The starting design was a nanobody (VHH) of 121 residues, modelled against a bacterial DUF1257 domain-containing protein.

Target sequence: MSHFTSIKTQIVEKEYLKQALSDLGHAYQEGNVQIRGYQGIQTPVAIKIPTKNSGYEIGFRQLDNAYEIVADWWGIRDIKQDQFLQQVSQLYAYHAAKAKLEEQGFSLASEETQEGDRLHLVLRRVV

Starting design: EVQLVESGGGVVQPGGSLRLSCAASGFTFSDYVMSWVRQAPGKGPEWVSSISNSGILPLYADSVKGRFTISRDNSKNTLYLQMNSLRPEDTALYYCARDSGGLPLPDFDVSSQGTLVTVSS

Here is the predicted structure of the unmutated complex.
């Protein structure tokens, strides 16, 4: 009998997912790993996160280019499913957006004052 | 040796403000979720607020939302709690704690000794 449930997400990039998990203070294992649930039943995932209930872990696995969250939530009492999903998604989006801006190498744009009606958003490289 | 040393407590009138600080040493501060906990006289500990490693995600107990602001400065290894619109029920020993379990439900492995905040007229 398996109590594993799956929640689809819009998380695509593993690197930003890993950064989000680290920001939340979670250790994780990646690769060919399995999570455990009720009576030690296991299922394969790409990323595994321990919980305070020994023998119950949270996993991320890919389905159709996106990650889904897989866990036996009945056995996990220290992490609420909806809060975890919301927090991971928020930090993923932040790290993905930050990485895009850094990839563009954004630097201080010259201030243009010739007509006086132009606004410049100034972004500085984080050094 | 891992240390957390807090400061900023005292006596204030209702509606007043205080800012608590917590200086960390002996560990890599930016690798940990940090939290504030309070314990009122005759009561058990009550979680107040937590903040993610980077400082991007703060979380608050319902009783303090909108009045308290948690922040951190990872370059100074310091955690802060700005407390505004203080009420007599905020009177407690406040201490900071290092998390070992991660968000959303932090689990503390190190805590400071605490600083007393008294809100009375």

Residues are numbered sequentially along each chain, without an antibody scheme. The binder sat on the target through two loops. In CDR2, Ser52, Asn53 and Ser54 hydrogen-bonded to target Asp23, while Ile56 and Leu57 lay against the target helix bearing Gln87, Leu91 and Tyr94. In CDR3, Leu103 met target Leu24 and His26, and Pro104, Leu105 and Asp107 covered target Lys52, Asp78, Ile79 and Gln83. All structures and outcomes were computed, and none was measured by experiment.

The first variant, Asp107→Gly, removed a binder side chain that rested against target Lys52. Following this substitution, the target was predicted to be bound far worse than by the starting design, which remained the running best. The variant could not be placed reliably. Losing a negative charge beside the lysine, or loosening the loop with glycine, may have been responsible.

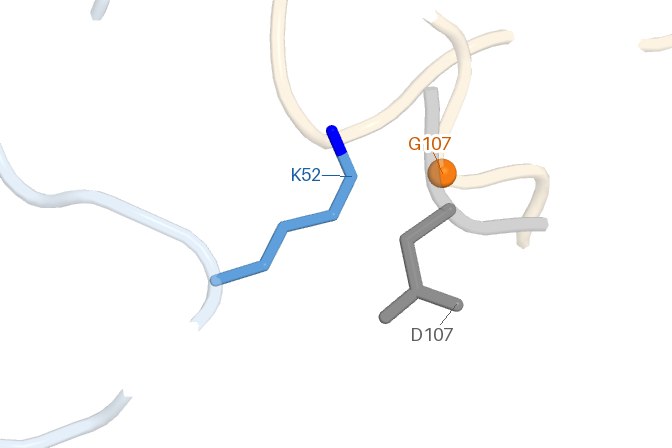
Asp107→Gly beside target Lys52, with the old side chain in gray, the new residue in orange and the target's in blue. The close-ups each come from a single predicted structure, whose polar contacts are dashed; only those that persist from model to model count as bonds in the text.

Leu103→Phe changed a binder residue that lay against target Leu24 and hydrogen-bonded through its backbone to Leu24 and His26. Taken alone, this variant was expected to bind far less tightly than the running best. No dependable pose emerged, though the aromatic ring may have been too bulky for the space leucine filled.

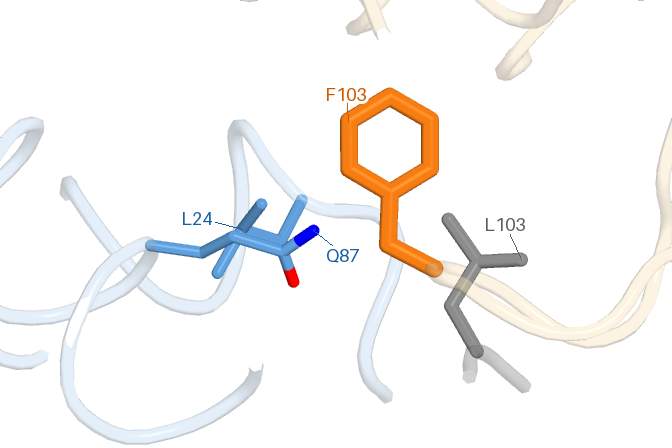
Leu103→Phe with target Leu24 and Gln87.

Leu103→Asn put a polar amide in place of the same leucine beside target Leu24. This substitution greatly weakened predicted binding, and the binder's position was again uncertain. Since phenylalanine also fared badly, the site probably needed leucine's shape as well as its nonpolar character.

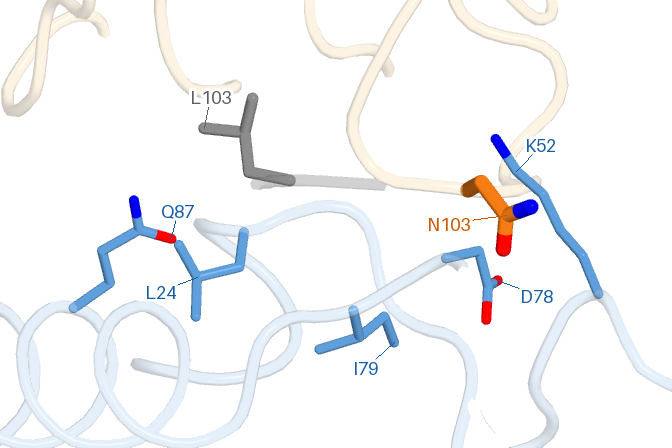
Leu103→Asn, laid onto the earlier design's pose, with target Leu24, Lys52, Asp78, Ile79 and Gln87.

Asn53→Lys replaced a binder residue that hydrogen-bonded to the backbone of target Ser22, touched target Asp23 and bonded to it through its own backbone. In this variant, the binder's modelled hold was stronger, and it became the running best. Lysine kept those interactions and also leaned on Ser22, although binder Pro104 lost contact with target Gln83. The longer side chain probably covered more of this helix end, and its positive charge may have suited the neighbouring aspartate.

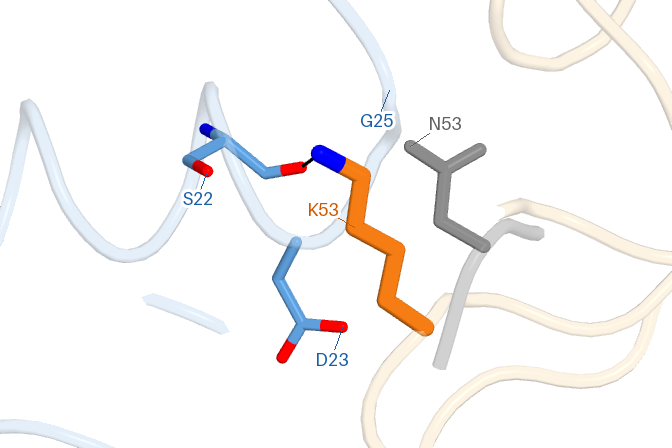
Asn53→Lys with target Ser22, Asp23 and Gly25.

With Lys53 carried forward, Ser54→Met altered a binder serine that hydrogen-bonded to target Asp23 through both hydroxyl and backbone. After the change, the target was expected to be bound far worse than by the running best. Methionine retained the backbone bond and touched target Asp23 and His95, but the side-chain bond was gone. The added contact apparently could not replace a hydroxyl donating to the carboxylate.

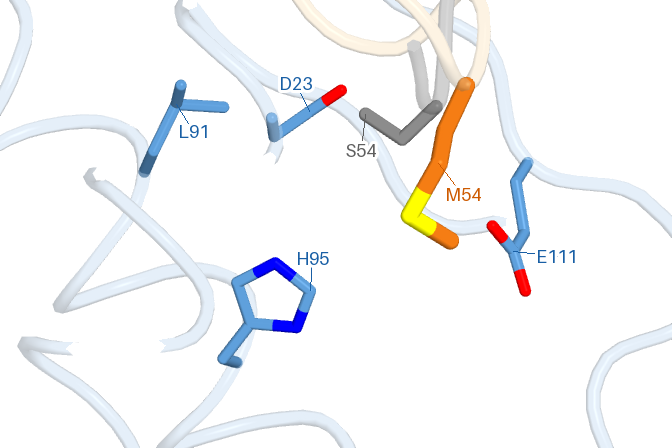
Ser54→Met with target Asp23, Leu91, His95 and Glu111.

Ser54→Lys exchanged the same hydrogen-bonding partner of target Asp23 for a long, positively charged side chain. This variant was computed to bind far less tightly than the running best, and it had no trustworthy pose. Together with methionine, it suggested that the position needed a short hydrogen-bond donor, and that opposite charge was not enough.

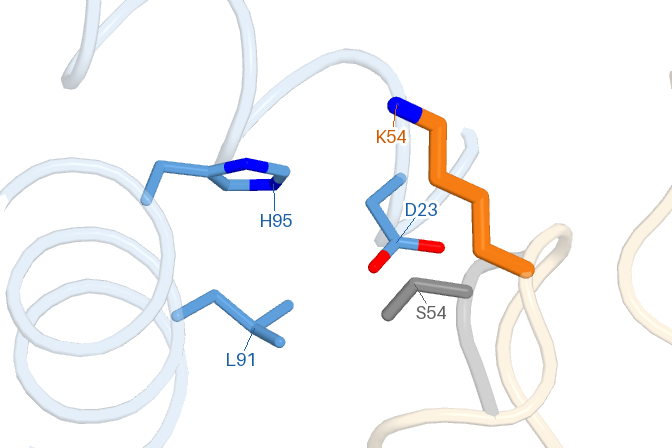
Ser54→Lys with target Asp23, Leu91 and His95.

Pro58→Tyr changed a binder residue with no consistent target contact. The substitution sharply weakened predicted binding and left the complex poorly defined. The contacts did not explain this, although proline may have held the backbone in shape for neighbouring binder Ile56 and Leu57.

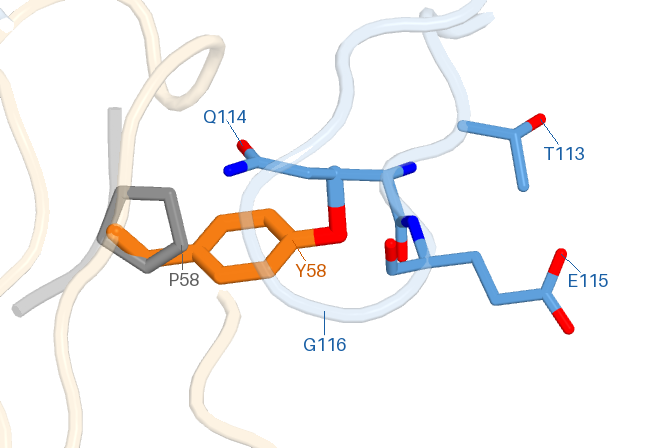
Pro58→Tyr with target Thr113, Gln114, Glu115 and Gly116.

Gly102→Thr added a side chain where the binder only grazed target Leu24 and Gly25. In this variant, the predicted hold was weaker than in the running best. Threonine settled against target Gly25 and His26, so closer contact brought no benefit. Its branched side chain may have strained a loop conformation that glycine adopted easily.

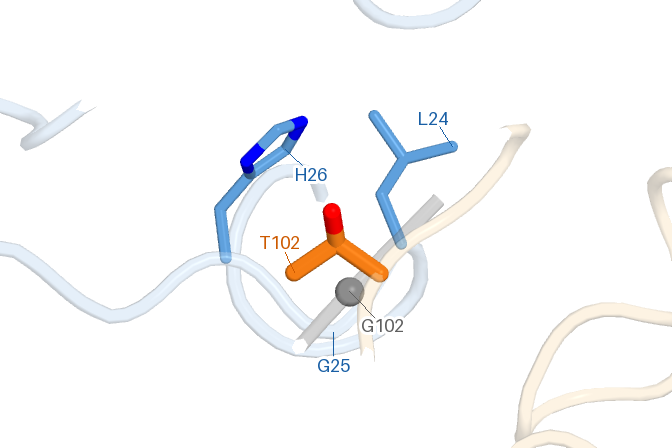
Gly102→Thr with target Leu24, Gly25 and His26.

Ile56→Asp placed a charge where the binder's isoleucine nestled among target Leu91, Tyr94 and Leu119. Following this substitution, modelled binding was far worse than for the running best, and no reliable placement was found. A carboxylate is costly to strip of water, and this largely nonpolar patch probably offered little in return.

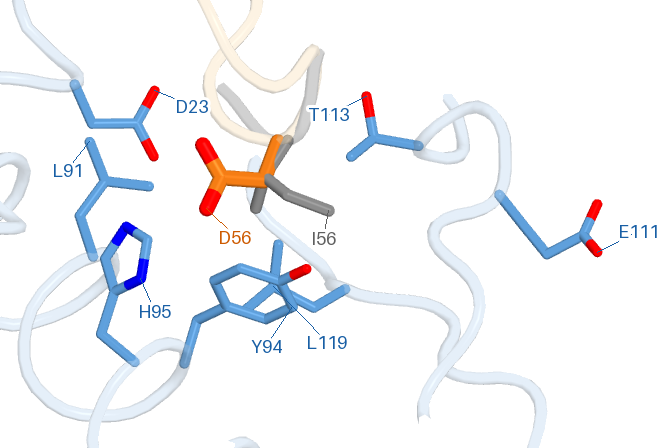
Ile56→Asp, laid onto the earlier design's pose, with target residues including Leu91, Tyr94 and Leu119.

Leu105→Lys replaced a binder leucine lying against target Asp78. On its own, this substitution was predicted to tighten binding, and the variant became the running best. Lysine stayed against Asp78 and made a backbone hydrogen bond to target Lys52, while binder Ile56 gained contact with target Leu121. A positive side chain plausibly suited the acidic Asp78 better than leucine had, although no salt bridge appeared.

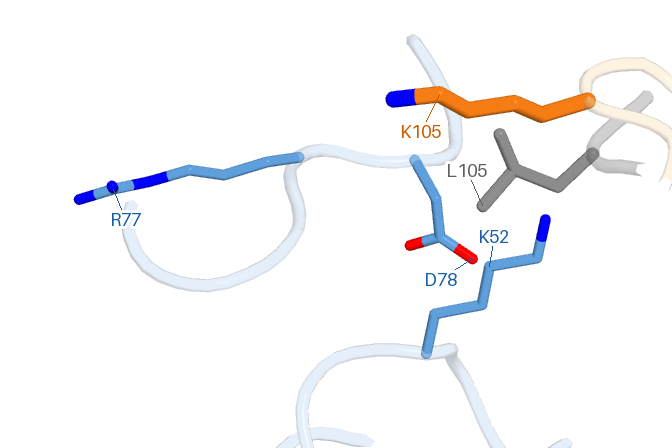
Leu105→Lys with target Lys52, Arg77 and Asp78.

On the binder carrying Lys53 and Lys105, Ser52→Ile changed a serine that touched and hydrogen-bonded to target Asp23. The substitution greatly weakened computed binding. Isoleucine contacted target Asp23, Leu24 and Leu91, and the binder shifted, bringing its Pro104 against target Gln83 and Phe84 and its Asp107 against target Lys52. However, the serine's hydrogen bond vanished, and binder Lys53 and Ser54 also lost bonds to Asp23. The bulkier residue probably disrupted the network around that aspartate.

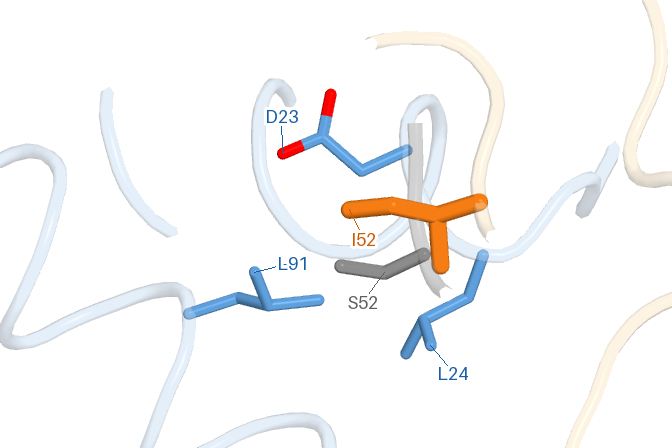
Ser52→Ile with target Asp23, Leu24 and Leu91.

Gly101→Arg introduced a large, charged residue where the binder just brushed target Gly25. In this variant, the expected hold was weaker than in the running best. Arginine found no lasting partner, the pose moved, and binder Ile56 lost contact with target Leu121. The substitution may have disturbed the loop without offering a compensating interaction.

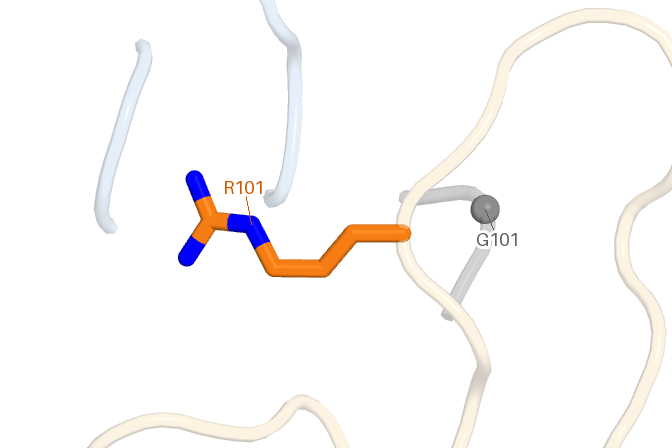
Gly101→Arg, with the old binder laid onto the new pose and no target residue close enough to be drawn.

Gly55→Ile enlarged a binder residue that made only glancing contact with target Leu119. With isoleucine there, the target was predicted to be bound far worse than by the running best. The new side chain pressed against Leu119, but the binder shifted and its Ile56 parted from target Leu121. This turn probably depended on glycine's small size or backbone freedom.

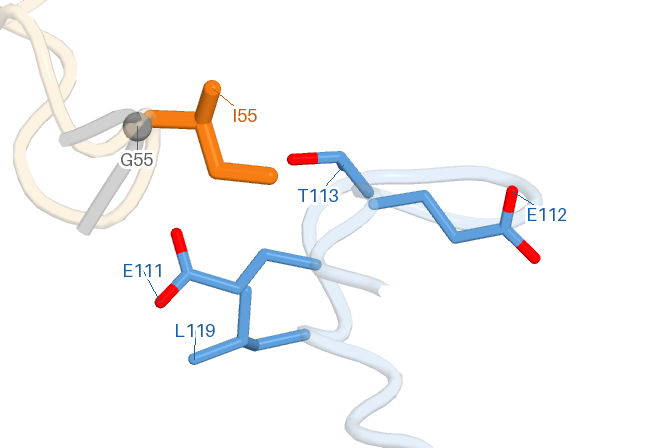
Gly55→Ile with target Glu111, Glu112, Thr113 and Leu119.

Pro104→Asn replaced a binder proline resting on target Ile79. This variant was modelled as binding more tightly than the running best and took its place. Asparagine lay against target His26 and hydrogen-bonded to both His26 and target Gln87. Binder Leu103 lost its backbone bond to His26, and binder Ile56 its contact with target Leu121. The amide's polar interactions, which proline's ring could not supply, apparently outweighed those losses.

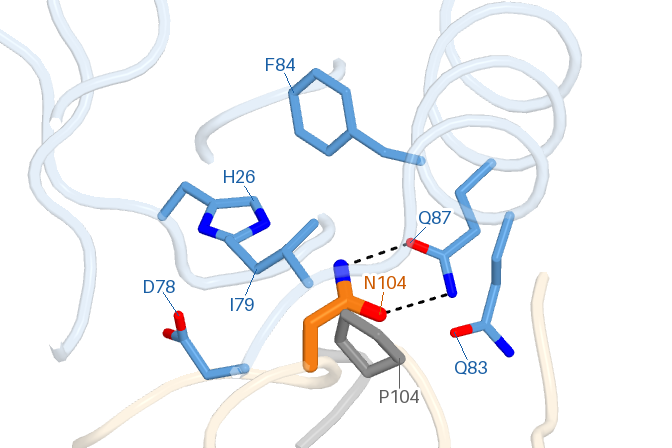
Pro104→Asn with target residues including His26, Ile79 and Gln87.

With Asn104 carried forward, Ile56→Leu rearranged the branching of a binder side chain that then touched target Leu91 and Tyr94. The substitution weakened predicted binding by a wide margin. Leucine kept Tyr94 but traded Leu91 for target Leu119, and binder Thr69 gained a hydrogen bond to the backbone of target Thr113. Read alongside the aspartate variant, this suggested that the patch required isoleucine's particular shape as well as a nonpolar side chain.

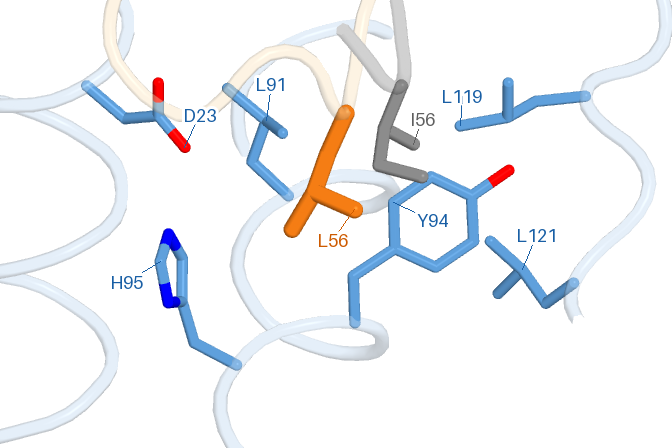
Ile56→Leu with target residues including Leu91, Tyr94 and Leu119.

The best design overall was Asn53→Lys/Pro104→Asn/Leu105→Lys, which was predicted to bind far better than the start and had a confidently modelled interface. In that model, binder Lys105 lay against target Lys52 and Asp78 and hydrogen-bonded to the backbone of target Pro50. The binder's framework also reached target Glu112, through a salt bridge from Arg19 and a hydrogen bond from Ser71.

Final design: EVQLVESGGGVVQPGGSLRLSCAASGFTFSDYVMSWVRQAPGKGPEWVSSISKSGILPLYADSVKGRFTISRDNSKNTLYLQMNSLRPEDTALYYCARDSGGLNKPDFDVSSQGTLVTVSS

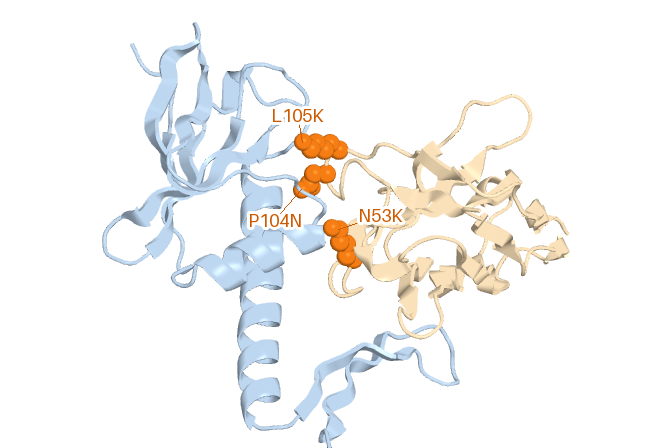
The whole final complex, with the target in pale blue, the binder in pale orange and the side chains that differ from the start as orange spheres.

Against this target, the predictions favored a binder that surrounded target Asp23 with hydrogen bonds, using small hydroxyl side chains at binder positions 52 and 54 with lysine between them. They favored precisely shaped aliphatic residues at the nonpolar contacts: binder Ile56 against target Leu91 and Tyr94, and binder Leu103 against target Leu24. In CDR3 they also preferred an amide at 104, facing target His26 and Gln87, and lysine at 105, beside target Asp78. Binder Leu57, Arg19 and Ser71 contributed contacts but were never varied.

The predictions disfavored long or bulky replacements for the binder's Ser52 and Ser54, and polar or differently shaped ones for its Ile56 and Leu103. They also ran against the side chains tried at binder Gly55, Gly101 and Gly102, and against the replacements for binder Pro58 and Asp107. Added contact alone was a poor guide, and the favored substitutions all left the hydrogen bonds to target Asp23 intact.